Editing a nanobody against a stress-response A/B barrel protein

The target was a stress-response A/B barrel domain-containing protein from Actinomycetospora, possibly just one domain of it: MAVTHVVTFSWVEGTSAATVEGILANLQEWIDRKEGLEGLTAWQAGPDLGVNEGNASFAVSASFTDRDAYLRYRDHPEHKKIIAEQIAPLIAARSAVQFEH

The starting binder was a nanobody of 126 residues: QVQLVESGGGPVEAGGSLRLSCAASGRDFDKLDFAWFRQAPGKEREFLSVLLASGKSMSIADSVKGRFTMSRDPAKITVYLQMNGLKPEDTAVYYCAARRALDDLEDLVGRYEFDWGQGTQVTVSS

Co-folded model of the target and the binder:
Amino acid sequence: MAVTHVVTFSWVEGTSAATVEGILANLQEWIDRKEGLEGLTAWQAGPDLGVNEGNASFAVSASFTDRDAYLRYRDHPEHKKIIAEQIAPLIAARSAVQFEH
Amino acid sequence: QVQLVESGGGPVEAGGSLRLSCAASGRDFDKLDFAWFRQAPGKEREFLSVLLASGKSMSIADSVKGRFTMSRDPAKITVYLQMNGLKPEDTAVYYCAARRALDDLEDLVGRYEFDWGQGTQVTVSS
């Protein structure tokens, strides 16, 4: 069963757009190396468009061939590093789901 | 909940230095992330810097990079913001904030809010 992971973030007030762009660039660079990411079939991320009130600030959507591919992505050392050093310090809210399809 | 009291603000001339203090109360000081924010009159709150429970210092706003430094003193249960090379543009109310560090982002449930101090005024004259 294929798996899709969706996560949204809201940033701490006062976080600059330039900082968010840097985080996105680092995530994209990690994904583009494709090291240890067997079974990753789609990945996209970006800031909210700002056209609907009450939305989160940023989202990541990623798809995988199976649950084990998602778990490799989740537990990947570079992913954990980016989260701990760049995302967690600036996050105010998170919501996530993984579903089979 | 963490109770926070800022001090050390006041008037200072441009080019001068100040050290702001944030006295914390509550348990597990060593498990808290601490941050400084500021808000100038008529402006939105600006994130300045965070000092993680791990000891890493993260994300300094470009406007203060190289001039402001955070540190902590566990013996006094206090966090500091050392501000050097002060400019009139640094005039603001400065807020200390704290929250329990997350070991893993996936442990986050709901909103991840800071507890806030009442603020201390810094006024930089030309």

The site combined a loop around target Val12, helical residues including Arg74, Lys80 and Glu85, and a stretch from Ala88 to Arg94 that runs from loop into strand. All structures and outcomes here were computed, not measured. Residues are numbered sequentially along each chain, not by an antibody scheme, and each variant was compared with the parent sequence, the best design up to then.

The first variant changed binder Glu106 to Gln and Tyr112 to Val, both in CDR3. Glu106 had rested on target Arg74, while Tyr112 packed on Ile91 and Ala92 and made a backbone-to-backbone hydrogen bond with Ala92. With these edits, predicted affinity held about steady, and the parent stayed. Gln106 only grazed the target. Val112 lost the packing but kept the hydrogen bond, hinting that the backbone mattered more than the ring.

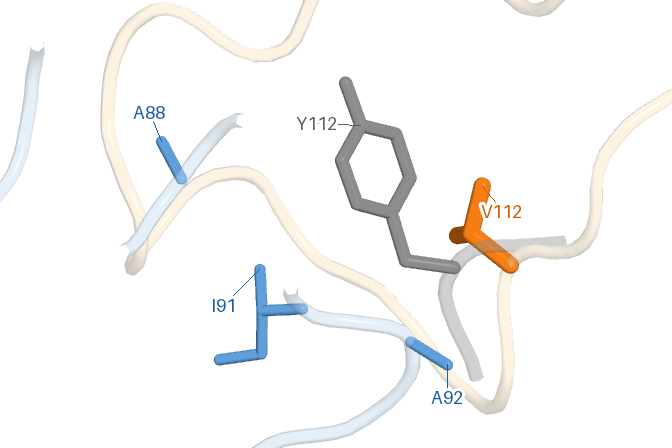
Tyr112 to Val beside target Ala88, Ile91 and Ala92, with the old side chain gray, the new one orange and target residues blue. Dashes in these pictures mark polar contacts in a single prediction; some don't hold up in repeat predictions, and the text doesn't count them.

Next came Phe114 to Asn, at a CDR3 position that had packed on target Val12. For this binder, the edit was predicted to hinder binding. Asn114 found no lasting contact, and Tyr112 lost its bond to Ala92. A small polar amide was probably a poor cover for a hydrophobic valine.

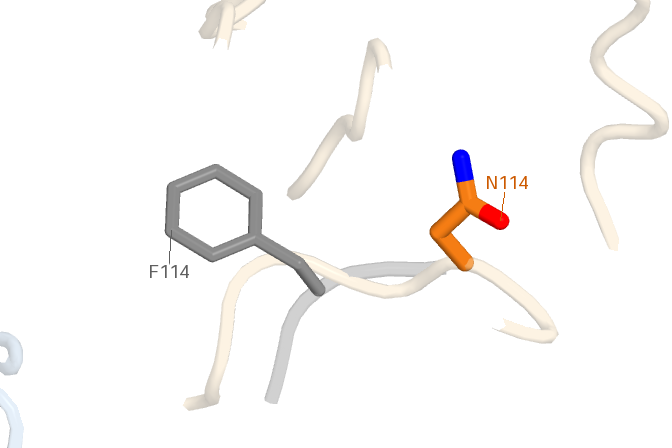
Phe114 to Asn, with the old binder laid onto the new pose and no target residue near enough to draw.

Tyr112 to Pro returned to the residue paired with target Ala92. For this variant, the modelled interface bound worse. Pro112 merely brushed Ile91 and Ala92, and the hydrogen bond was gone. Proline has no backbone NH and restricts the chain, either of which could have spoiled the pairing.

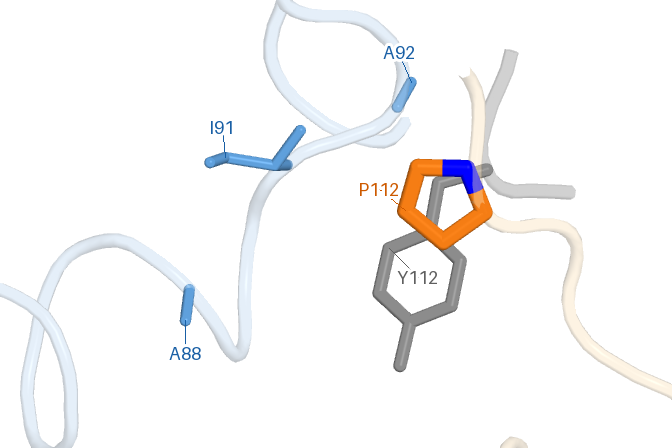
Tyr112 to Pro beside target Ala88, Ile91 and Ala92.

Another variant combined Arg99 to Ser, Glu106 to Ala and Phe114 to Val. Arg99, in CDR3, had hydrogen-bonded to the backbone of target Ala88, Pro89 and Ile91, while the other two touched Arg74 and Val12, respectively. The binder was predicted to hold the target far less firmly. No reliable pose emerged, so the blame could not be divided among the shortened side chains.

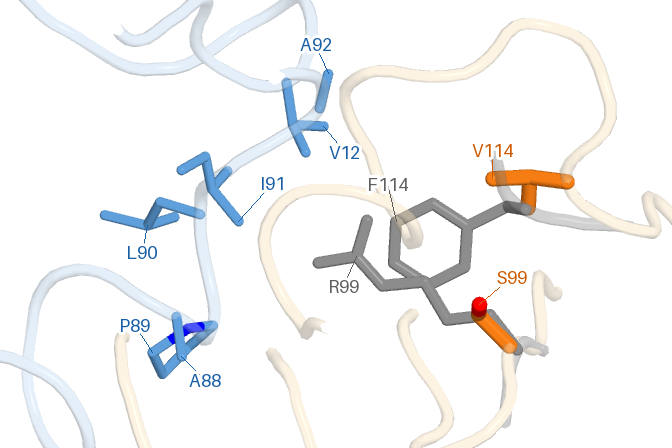
Arg99 to Ser and Phe114 to Val, laid onto the parent's pose near target Val12 and Ala88 through Ala92.

Arg99 to Pro with Glu106 to Arg replaced that same backbone-binding arginine and the neighbor of target Arg74. When binding was modelled, the pair hurt it badly, again leaving no trustworthy pose. Proline cannot donate arginine's hydrogen bonds, and Arg106 may have been repelled by Arg74.

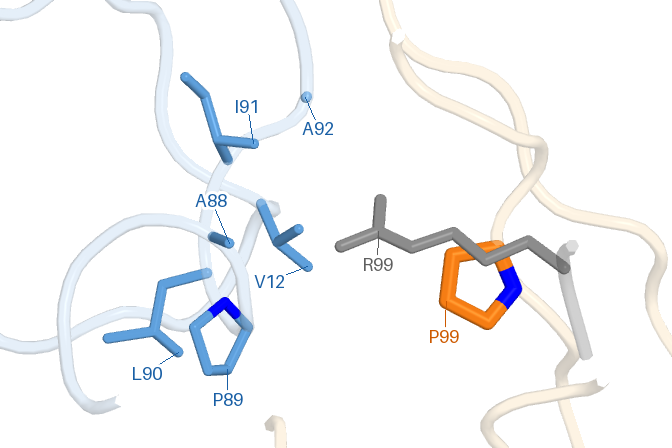
Arg99 to Pro, laid onto the parent's pose near target Val12 and Ala88 through Ala92.

Asp33 to Asn altered a CDR1 residue with no stable target contact. With it introduced, predicted affinity rose, and this became the parent sequence. Asn33 made no stable contact either, though in the binder's framework Arg45 gained a salt bridge to target Glu13 and Ile60 a backbone hydrogen bond to Thr19. Any benefit of removing the charge was presumably indirect.

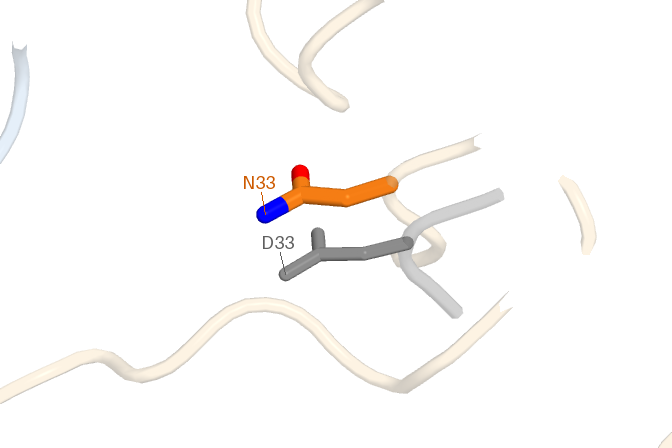
Asp33 to Asn, with no target residue near enough to draw.

Arg99 to Leu changed, on its own, the residue bonded to the target's loop backbone. The edit was predicted to hinder binding greatly. Leu99 scarcely reached Ala88, and the new Arg45 and Ile60 contacts vanished. Exposed backbone carbonyls favor hydrogen-bond donors, which likely explains why a hydrocarbon was no substitute.

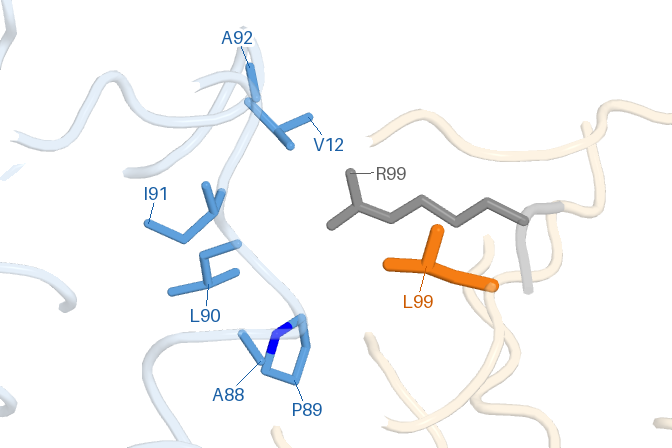
Arg99 to Leu near target Val12 and Ala88 through Ala92.

Ser54 to Thr added a methyl group to a CDR2 residue without a persistent target contact. The modelled interface bound about the same, so the parent was kept. Thr54 also stayed clear of the target, apparently leaving the methyl nothing to do.

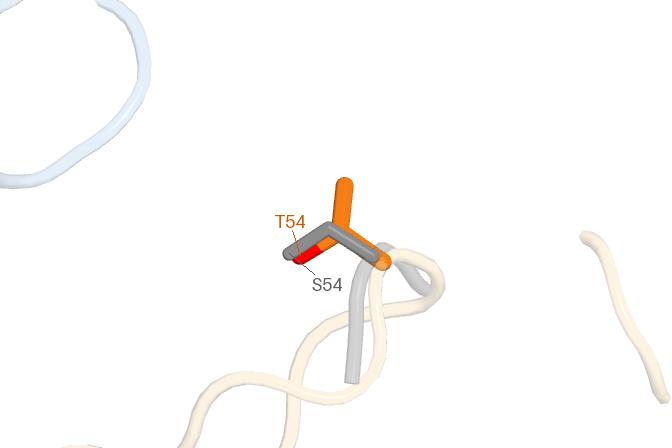
Ser54 to Thr, with no target residue near enough to draw.

Met58 to Arg in CDR2 came with Leu105 to Phe in CDR3. Met58 had lain against target Pro89, and Leu105 against Phe9, Ile83, Ile91 and Arg94. In the prediction, this binder held the target less firmly. Arg58 turned to the backbone of Gln86, and Phe105 additionally reached Ile87 and Ala88. However, binder Leu108 slipped off Ala93 and Arg94, and Tyr112 lost its bond to Ala92. The bigger ring may have displaced the loop, though neither edit was tried alone.

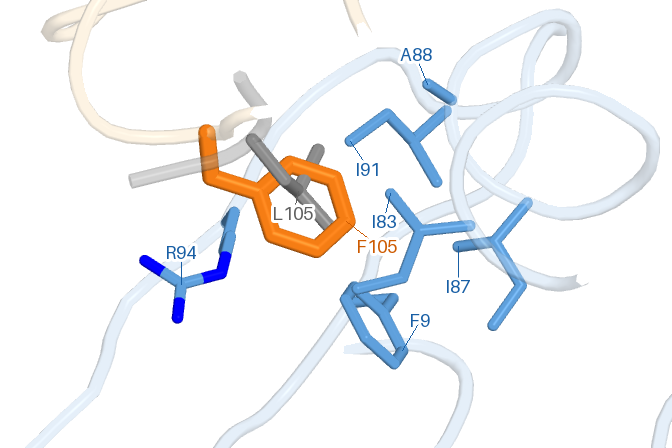
Leu105 to Phe among target Phe9, Ile83, Ile87, Ala88, Ile91 and Arg94.

Tyr112 to Phe and Phe114 to Ile edited the residues on target Ile91 and Ala92 and on Val12, respectively. Together they hurt computed binding. Ile114 still covered Val12, and Phe112 spread along Ile91 through Arg94, but without the backbone bond. The extra packing possibly failed to repay that loss.

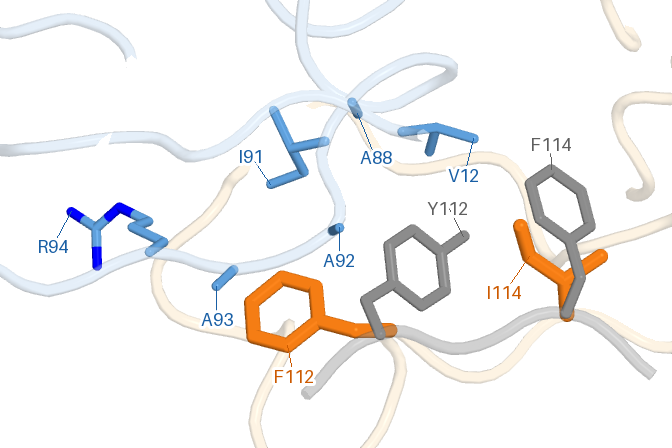
Tyr112 to Phe and Phe114 to Ile near target Val12, Ala88 and Ile91 through Arg94.

Leu52 to Thr, at a CDR2 position on target Pro89, was paired with Tyr112 to Met, opposite Ala92. Predicted affinity rose, and both edits were carried forward. Thr52 touched Glu85 as well as Pro89, Met112 kept the backbone bond, and binder Asp103 formed a salt bridge with target Lys80, although the Arg45 and Ile60 contacts lapsed. The slimmer side chains may have let the loops settle differently.

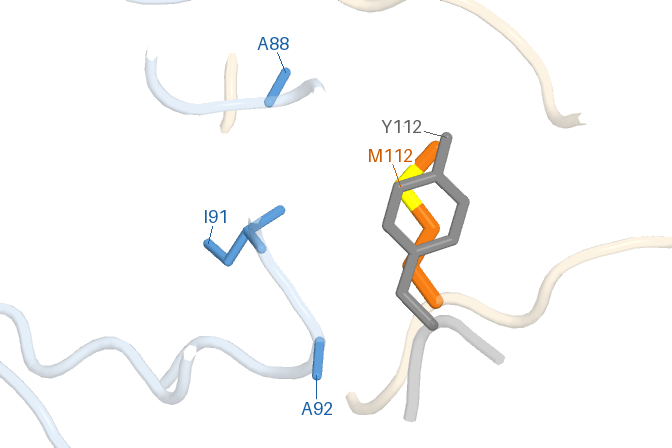
Tyr112 to Met beside target Ala88, Ile91 and Ala92.

Thr52 to Leu, undoing the edit beside target Glu85 and Pro89, came with Glu106 to Asp. By now Glu106 hydrogen-bonded to target Tyr70, packed on Arg74 and made a salt bridge with Arg94. The combination was predicted to hinder binding. Leu52 lost Glu85, Asp106 kept only the Arg94 bridge, and Asp103 parted from Lys80. Either the shorter acid or the restored leucine could have been responsible.

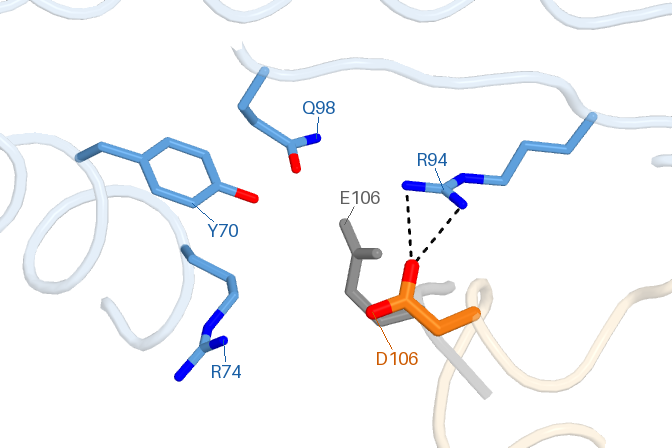
Glu106 to Asp near target Tyr70, Arg74, Arg94 and Gln98.

Asp103 to Ile replaced the CDR3 partner of target Lys80. For this variant, the modelled interface bound worse. Ile103 packed on Ala84 instead, and Arg99 lost its bond to Pro89. A charge pair seemed to suit this face of the helix better than a hydrophobic contact.

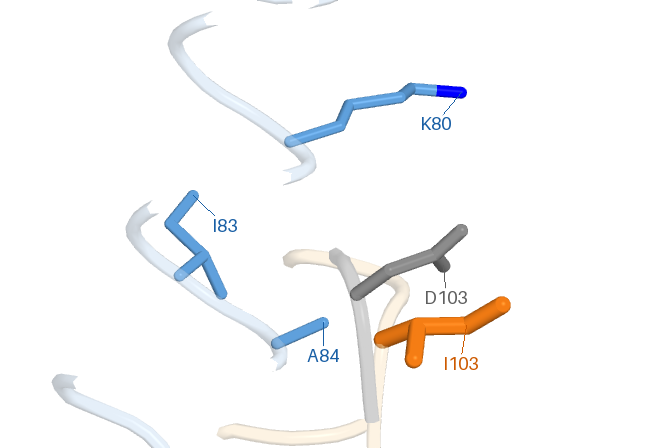
Asp103 to Ile beside target Lys80, Ile83 and Ala84.

Arg99 to Phe put a ring where arginine had bonded to the backbone of target Ala88, Pro89 and Ile91. The binder was expected to hold the target less firmly. Phe99 packed on Pro89, but the hydrogen bonds and the Asp103 salt bridge disappeared. As with leucine, the missing donors were the likely cause.

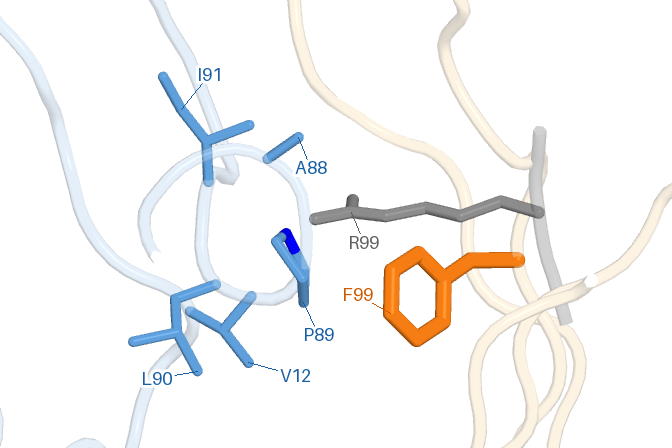
Arg99 to Phe near target Val12 and Ala88 through Ile91.

Asn33 to Trp and Lys56 to Tyr changed a residue that had just brushed target Pro89 and a CDR2 residue resting on Glu85. They hurt computed binding severely. Trp33 pressed on Ala88 and Pro89, Tyr56 stayed on Glu85, and Asp103 again lost Lys80. Added bulk and the loss of a positive charge beside Glu85 were both plausible causes.

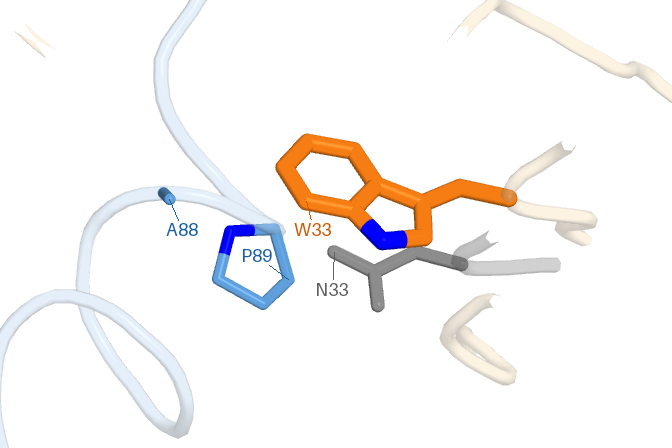
Asn33 to Trp beside target Ala88 and Pro89.

Asp28 to Thr in CDR1 was combined with Asp104 to Ser and Leu108 to Ile in CDR3. Asp28 had no regular contact, Asp104 sat near the like-charged target Asp75, and Leu108 now only skimmed Ile91 and Arg94. Predicted affinity rose, making this the parent sequence. Thr28 remained off the target, Ser104 lightly touched Lys80 and Ile83, and Ile108 packed on Ile91 and Arg94. Binder Leu105 gained Ile87, while Glu106 lost Tyr70. Reduced repulsion and snugger packing may both have contributed.

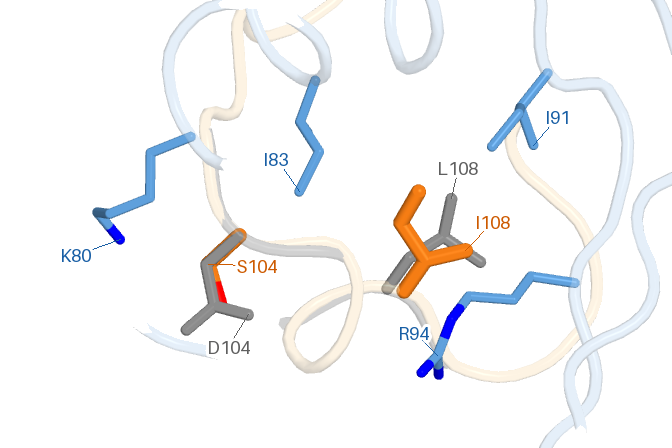
Leu108 to Ile and Asp104 to Ser near target Lys80, Ile83, Ile91 and Arg94.

Ser54 to Pro came with Ile108 to Ser and Gly110 to Asp. Ser54 had grazed target Glu85, Ile108 had packed on Ile91 and Arg94, and Gly110 had paired its backbone with that of Arg94. The set was predicted to hinder binding greatly. None of the new residues kept a dependable contact. Serine offers little hydrophobic surface, and aspartate may not have adopted glycine's backbone shape.

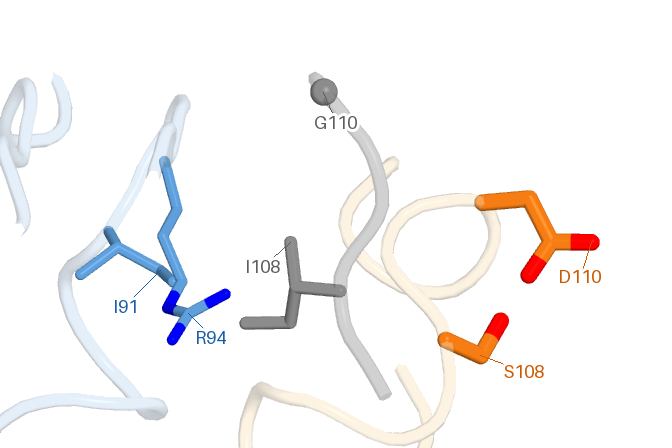
Ile108 to Ser and Gly110 to Asp near target Ile91 and Arg94.

Thr52 to Glu was tried with Leu102 to Glu and Leu105 to Phe. Thr52 had touched target Glu85 and Pro89, Leu102 had lightly met Ile83, Ala84 and Ala88, and Leu105 had nestled among Phe9, Ile83, Ile87, Ala88, Ile91 and Arg94. The modelled interface bound far worse, with no credible pose to inspect. Repulsion from Glu85, a charge beside nonpolar residues and crowding by the ring were all possible reasons.

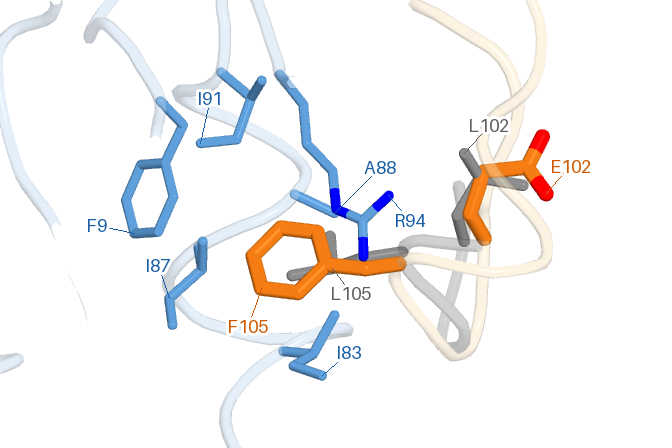
Leu105 to Phe and Leu102 to Glu, with target Phe9, Ile83, Ile87, Ala88, Ile91 and Arg94.

The best design overall carried Asp28 to Thr, Asp33 to Asn, Leu52 to Thr, Asp104 to Ser, Leu108 to Ile and Tyr112 to Met. It was predicted to bind far better than the start, with a confidently modelled interface, and its sequence was: QVQLVESGGGPVEAGGSLRLSCAASGRTFDKLNFAWFRQAPGKEREFLSVLTASGKSMSIADSVKGRFTMSRDPAKITVYLQMNGLKPEDTAVYYCAARRALDSLEDIVGRMEFDWGQGTQVTVSS

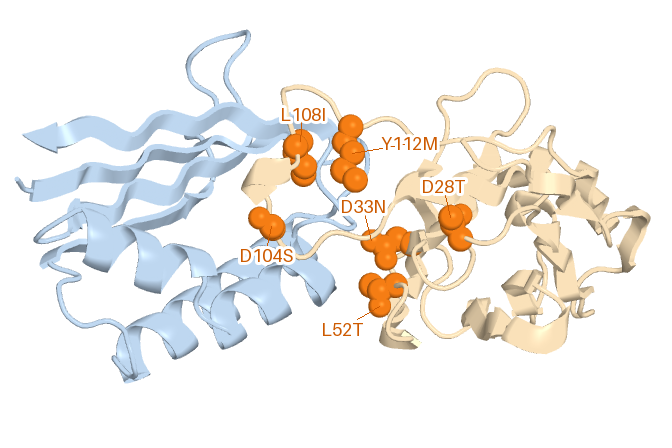
The whole final complex, with the target pale blue, the binder pale orange and side chains that differ from the start as orange spheres.

Against this target, the predictions favored a binder that engaged the exposed backbone from Ala88 to Arg94. That meant arginine at binder position 99, and backbone pairing from Gly110 and from position 112, where methionine served. Around these, they favored hydrophobic cover: Leu105 in the patch near target Phe9 and Ile83, Ile108 on Ile91, Phe114 and framework Phe37 and Phe47 around Val12, and Met58 with the compact Thr52 on Pro89. Acids suited binder positions 103 and 106, facing target Lys80 and Arg94.

The predictions argued against replacing Arg99, putting proline at 112 or putting a small polar residue at 114. More tentatively, since those edits came in groups, they disfavored large rings at 33 and 105 and acids near target Asp75 or Glu85. Extra packing generally did not pay when it cost a backbone hydrogen bond or the salt bridge to Lys80.